# Tuning a helical minibinder against ThiS

The target is the sulfur carrier protein ThiS from Sphingomonadales: MEKPYMAAGRQAQRRLMVYDGTASIRVNGSHRRVRQGMTVAELALELGLEPTRVAVERNLEIVPRSTLAEVVIQDGDDFEIVTFVGGG

The starting design is a 94-residue minibinder: SLRELARRAARYIREKAKNGSLEEMEATVEILLGKAGIDAKRYPKLLAEVKKEAEKAKEEGRSPEELAKLLGDLIAEIVKENPEKAEEVRRIVQ

Backbone model:
Amino acid sequence: MEKPYMAAGRQAQRRLMVYDGTASIRVNGSHRRVRQGMTVAELALELGLEPTRVAVERNLEIVPRSTLAEVVIQDGDDFEIVTFVGGG
Amino acid sequence: SLRELARRAARYIREKAKNGSLEEMEATVEILLGKAGIDAKRYPKLLAEVKKEAEKAKEEGRSPEELAKLLGDLIAEIVKENPEKAEEVRRIVQ
């Protein structure tokens, strides 16, 4: 009789979905969690990159560098991020 | 052939740049090189020259298709110097 564990497990899963506060994404093939509301420019900074020196593809679509600070990351986003021109 | 590769790369670049902007096309080139494992730092003069040409062409009002052609020619030049990467580039721009 495992009834207490089953109820607790489902409740914990529900709370995780409601209060996660993070989005699950992929960056260059690796999974990563970021805070809700993070912009792509902020993601680049968190990765230790310069937002003025990256090229970004989000879900197979180019994100123009001029818009990186305005694009809010969504759960399930898949990013390719490259740094070009070795430090400039 | 390298001519066919240049043409396919130009088409790929134009299609990725949904707004037809040079900014999007440059990002597309950089993503393409990164995906193909080509180190852009080995081509600083070539990239600077092509960027300067593209900016001048944009100021002159040349079409997004003409800008994409310029960048497609750049891709072909880089592949010519990295023949071991040619198959991956062709796969990406198909």

The site on ThiS includes two strand segments, A55 to E57 and E80 to T83. Next to them lie a loop from L60 to P64, a helix carrying R65 and S66, and a loop carrying F84 and V85. The binder lays helix 2 across this surface, with further contacts from helix 1, the loop after it, and helix 3. Every binder residue discussed here is numbered below 50, and every target residue above 50.

Each step mutates the best design so far, called the reference. All structures, and all gains, losses and ties in binding, are computational estimates rather than measurements.

## Helix 2 and the target's I62 to S66 stretch

The first step, E24->R, is predicted to impair binding. In the starting design, the binder's E24 rests against I62 and P64 of the target. Arginine keeps the P64 contact but leaves I62. Losing that nonpolar contact may be the cost, and a positive charge may also be less welcome in the neighbourhood of the target's R65.

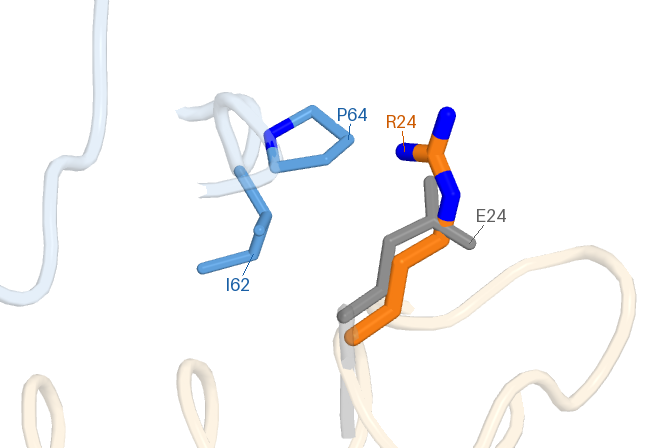
E24->R beside I62 and P64, with the old side chain in gray, the new one in orange and target residues in blue. Throughout, dashed lines are the polar contacts of just the one model drawn; some don't hold up in repeat predictions, and the text doesn't count them.

E24->L/E30->Y outperforms the starting design in silico and becomes the reference. Leucine covers I62 and P64 as glutamate did, but without a charge. Y30 keeps the target's F84 contact and gives up A55, while the binder's I31 picks up I62. Its E23 loses packing on R65 and hydrogen bonds to S66. Replacing acids on nonpolar patches plausibly helps, though neither mutation can be credited alone.

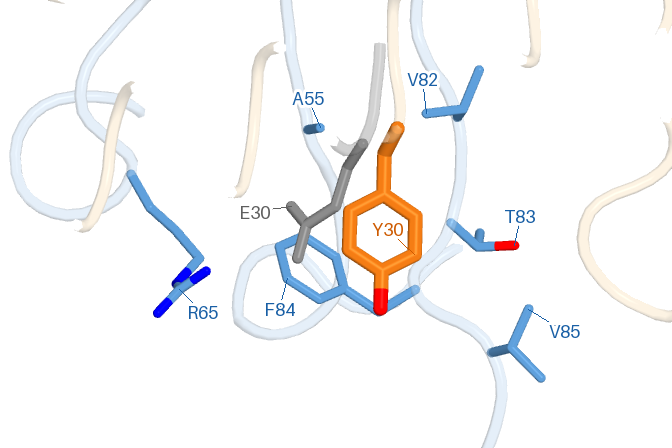
E30->Y with target residues A55, R65 and V82 to V85.

With E23->K, predicted affinity decreases. The binder's E23 still hydrogen bonds to the backbone of R65, whereas lysine finds no stable partner. A carboxylate can accept a hydrogen bond from a backbone NH at the start of a helix. Lysine cannot, and it also brings a like charge toward the target's arginine.

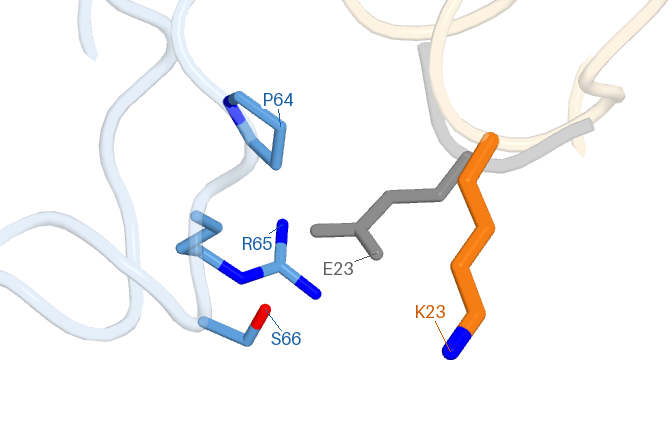
E23->K near P64, R65 and S66 of the target.

K16->L is predicted to diminish binding sharply. From helix 1, K16 forms a salt bridge with the target's E57 and a hydrogen bond to the L60 backbone. Leucine settles against L60 and I62 but can make neither polar interaction, and the bond from the binder's E23 to R65 disappears too. The added nonpolar contact apparently cannot pay for these losses.

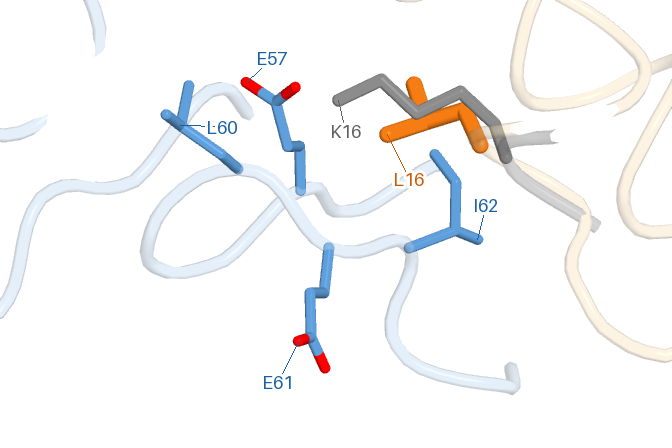
K16->L among target residues E57, L60, E61 and I62.

The pair E23->Q/A27->V underperforms by a wide margin in silico. Glutamine fails to hold the R65 backbone bond, just as lysine did. On helix 2, A27 only grazes the target's A55 and I62, while valine presses against both and reaches F84. The lost bond could be responsible, as could a β-branched residue that is less comfortable in a helix, and this step cannot separate them.

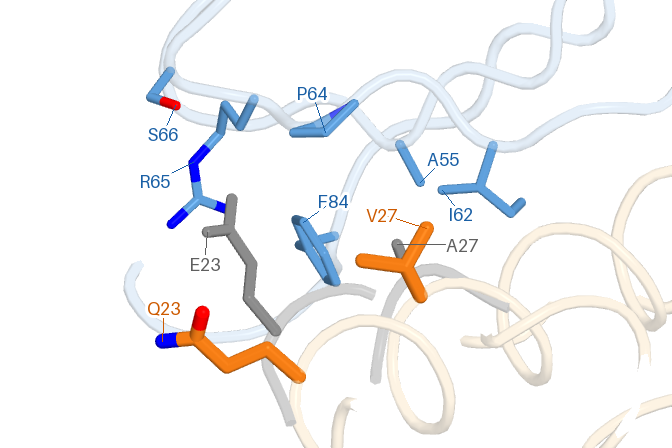
E23->Q/A27->V with target residues A55, I62, P64 to S66 and F84.

Predicted affinity also falls steeply with L24->W/A40->W. W24 touches the same I62 and P64 as leucine. On helix 3, A40 scarcely reaches the target's V85, but W40 lies against T83, F84 and V85 and hydrogen bonds to the T83 backbone. Meanwhile, the target's I62 trades the binder's I31 for A27. The contacts alone do not explain the drop, though two bulky rings may disturb how the helices sit.

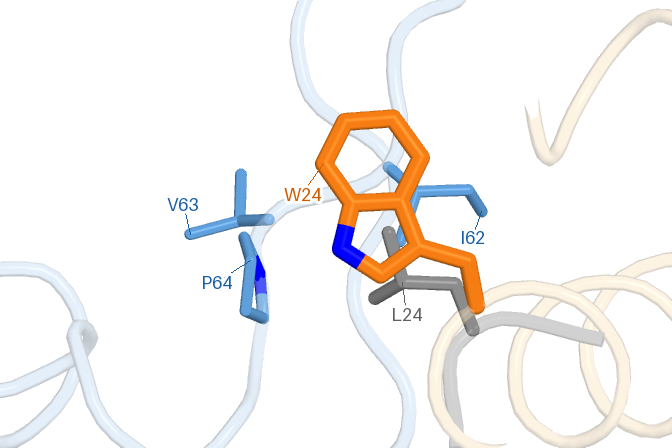
L24->W next to the target's I62, V63 and P64.

## Around the target's E57 and E80

K35->E is predicted to impair binding severely. K35, on helix 2, forms a salt bridge with the target's E57 and leans on E80. The variant has no reliably modelled binding position, so its contacts cannot be described. Placing a negative charge between two glutamates is the likely problem.

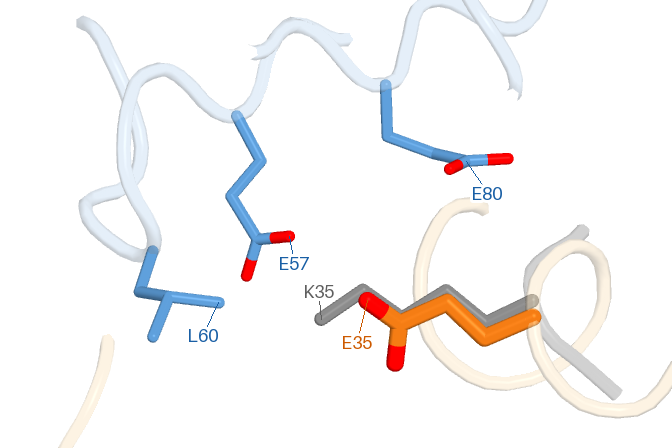
K35->E laid onto the earlier design's pose, with target residues E57, L60 and E80.

K16->F/K41->Y is expected to diminish binding greatly. Phenylalanine only brushes the target's E57 and L60, with no salt bridge or backbone hydrogen bond. On helix 3, Y41 makes fuller contact with V85 than the lysine does. Either mutation could contribute, but the result matches K16->L, where the same polar interactions are lost.

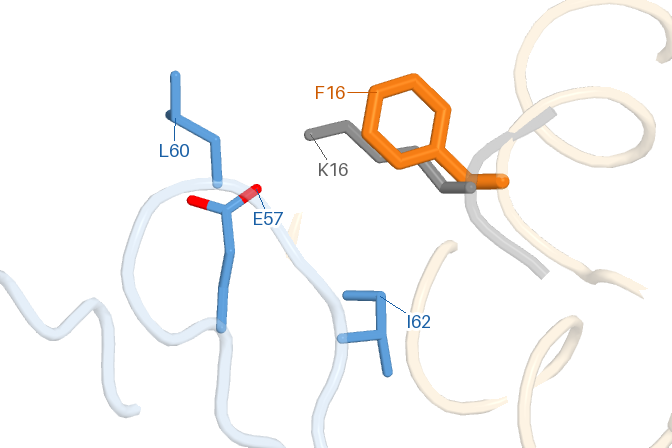
K16->F facing the target's E57, L60 and I62.

With I31->R, predicted affinity drops heavily. The binder's I31 sits in the middle of the site, against A55, V56, E57, I62 and E80, and the model cannot place the arginine variant with confidence. The nearby acids might seem inviting for arginine, but this position probably needs a compact nonpolar group lying on the strands.

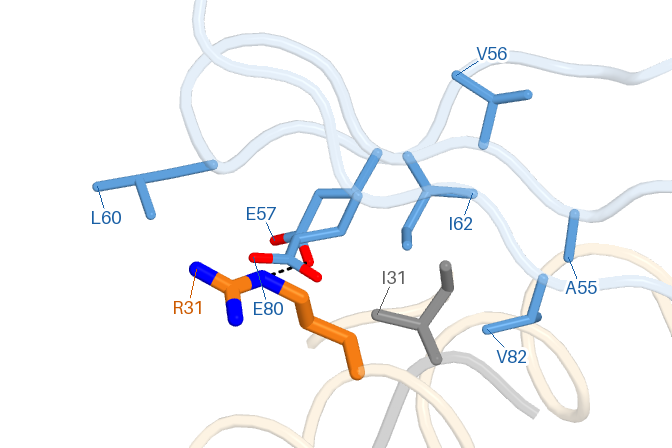
I31->R over target residues A55 to E57, L60, I62, E80 and V82.

## The rim of the interface

Y12->F leaves predicted binding essentially unchanged, so the reference stays. Y12, on helix 1, makes only glancing contact with the target's E57, and phenylalanine makes none that persists. The hydroxyl appears to contribute little.

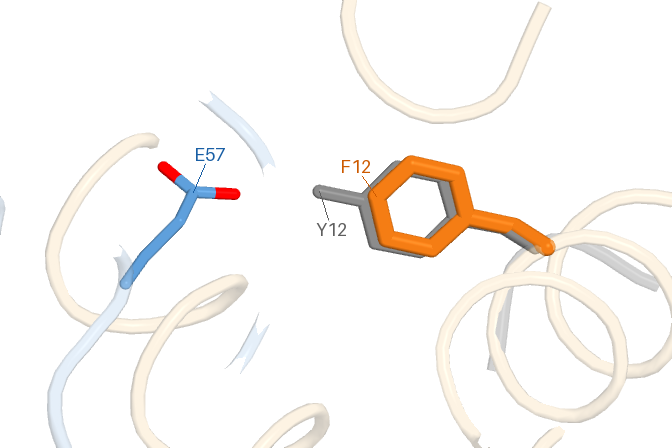
Y12->F near the target's E57.

K18->N also performs about as well as the reference in silico and is not kept. The lysine, in the loop after helix 1, forms a salt bridge with the target's E61, which asparagine gives up without replacement. An exposed ion pair competes with water and is often worth little, which may be why this one is expendable.

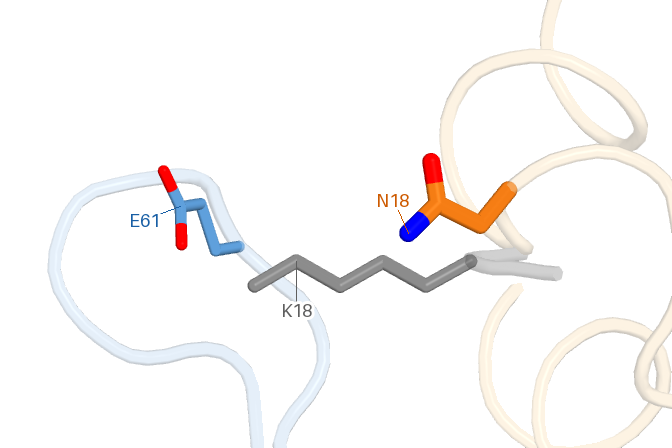
K18->N beside the target's E61.

Y30->I has no appreciable effect on predicted affinity, and tyrosine stays. Y30 rests on the target's F84. Isoleucine touches A55 and V82 as well as F84, and the neighbouring I31 gains V82. This patch seems to accept either an aromatic or an aliphatic side chain, with no clear reward for the extra contacts.

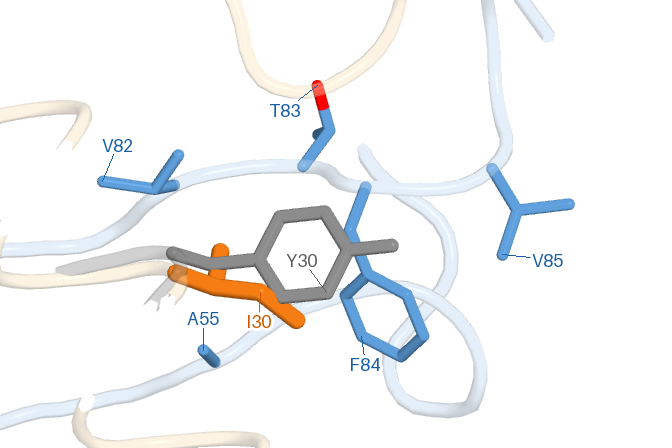
Y30->I with target residues A55 and V82 to V85.

P44->A is predicted to improve binding, and the variant becomes the reference. P44, in helix 3, is just within reach of the target's V85, and alanine has no lasting target contact in this model. Elsewhere, the binder's I31 gains V82. Proline lacks the backbone NH used in helical hydrogen bonding, so the benefit may be indirect, through a more regular helix 3.

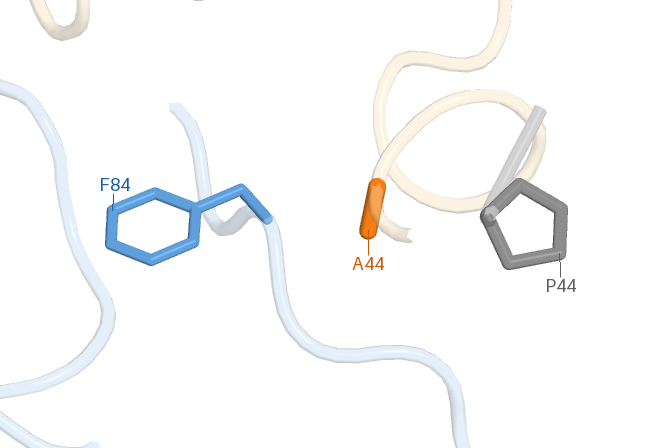
P44->A near the target's F84, with the old binder laid onto the new pose.

## The strand face and its surroundings

I31->Y/K35->R underperforms the new reference in silico. Tyrosine keeps most of isoleucine's contacts, loses V56 and adds a hydrogen bond to the target's E57. Arginine moves onto V82, abandoning both the E57 salt bridge and E80. Elsewhere, the binder's K16 reaches I62, and its E23 and D39 gain hydrogen bonds to S66 and the G86 backbone. These additions apparently do not make up for what is lost, and conserving the charge at position 35 does not conserve its partner.

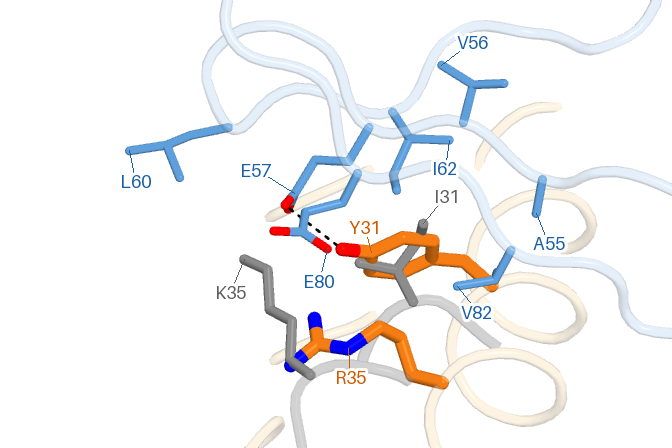
I31->Y/K35->R against target residues A55 to E57, L60, I62, E80 and V82.

N19->G is neutral for predicted binding and is not carried forward. This position lies in the binder's loop between helices 1 and 2, where neither residue maintains contact with the target. The loop seems to tolerate glycine without gaining from it.

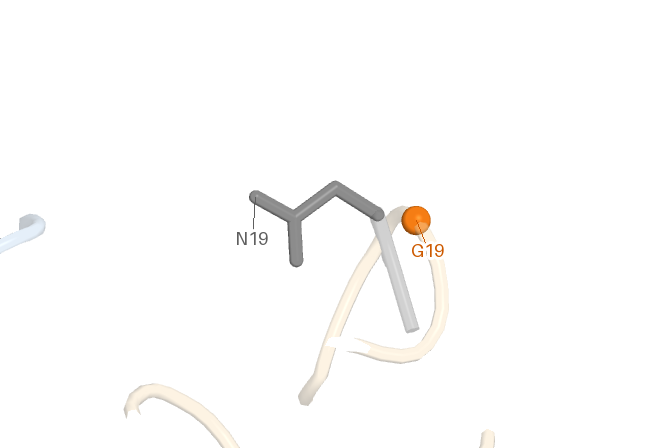
N19->G, with no target residue close enough to be drawn.

Y30->L/I31->N brings a large decrease in predicted affinity. In the reference, Y30 covers the target's F84 and I31 spans both strands and I62, but the variant yields no dependable model of the complex. Since position 30 tolerates isoleucine, suspicion falls on the small, polar asparagine at the central position, although it is not tested alone.

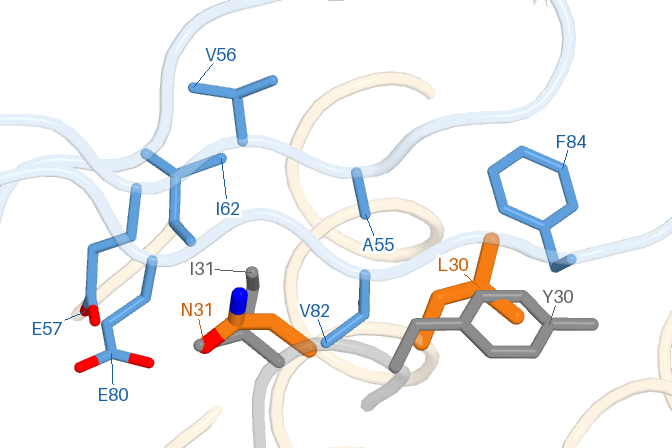
Y30->L/I31->N with target residues A55 to E57, I62, E80, V82 and F84.

L24->E/A27->M roughly ties the reference in silico, so neither mutation is kept. The restored glutamate touches the target's I62 but not P64. Methionine extends well beyond alanine, reaching A55, I62, R65 and F84. The binder's E26 gains F84, while its I31 loses I62 and V82. Gains and losses may cancel, or both mutations may matter little. Either way, position 27 can hold a longer, flexible side chain in this setting.

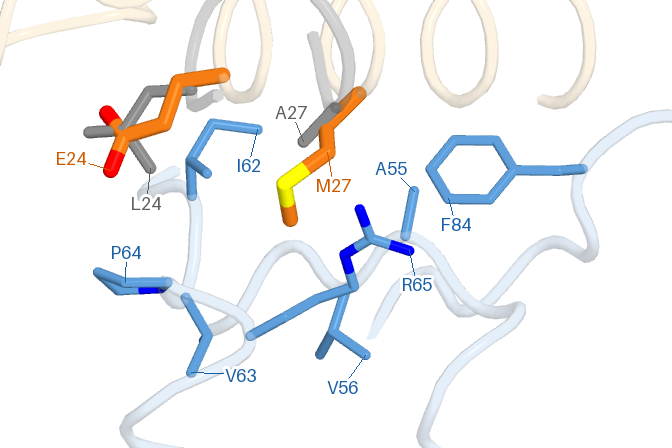
L24->E/A27->M among target residues A55, V56, I62 to R65 and F84.

G34->A is predicted to boost binding and becomes the reference. Both residues sit at the very edge of contact with the target's V82. Along helix 2, E26 gains F84 and A27 settles onto A55, while I31 loses I62 and V82. Alanine favors a helix much more than glycine does, so a steadier helix 2 is a plausible explanation, perhaps with a small shift in how it sits.

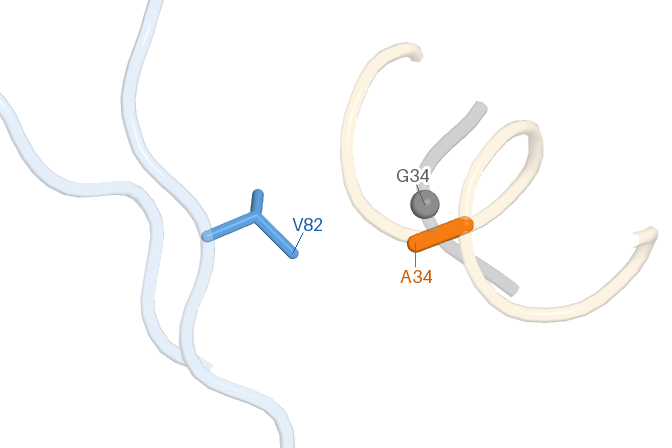
G34->A beside the target's V82.

## The complex as a whole

The best design overall carries E24->L/E30->Y/G34->A/P44->A: SLRELARRAARYIREKAKNGSLELMEATVYILLAKAGIDAKRYAKLLAEVKKEAEKAKEEGRSPEELAKLLGDLIAEIVKENPEKAEEVRRIVQ

It far outperforms the starting design in silico, and its interface is modelled with confidence. In this model, the binder's Y30 lies against F84 and V85 and hydrogen bonds to the V85 backbone. Its K41 and A44 also rest on V85.

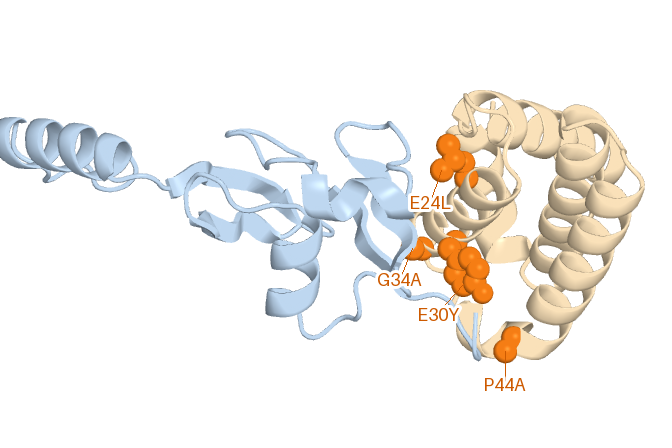
The whole final complex, with the target in pale blue, the binder in pale orange and side chains that differ from the start as orange spheres.

## What ThiS wants from a binder

The predictions favor a compact nonpolar residue at the center, with positive charges beside it. The binder's I31 covers the target's strands, while K16 and K35 both pair with E57. K16 also bonds to the L60 backbone, and K35 leans on E80. Every variant that alters one of these positions is predicted to bind less well.

Toward the target's helix, the models favor glutamate at binder position 23 for the R65 backbone. Leucine at 24 suits I62 and P64, and tyrosine or isoleucine at 30 suits F84, though the benefit of making these positions nonpolar is seen only as a pair. Alanine is favored over glycine at 34 and over proline at 44, probably for the sake of the helices. Positions 12, 18 and 19 tolerate the mutations tried.

The predictions argue against a nonpolar residue at binder position 16, an acid at 35, lysine at 23, and arginine at 24 or 31. They also discourage tryptophans at 24 and 40 together. Extra contact is a poor guide on this surface, and the favored designs keep the charge pairing at the target's E57 and the backbone hydrogen bonds to L60 and R65 intact.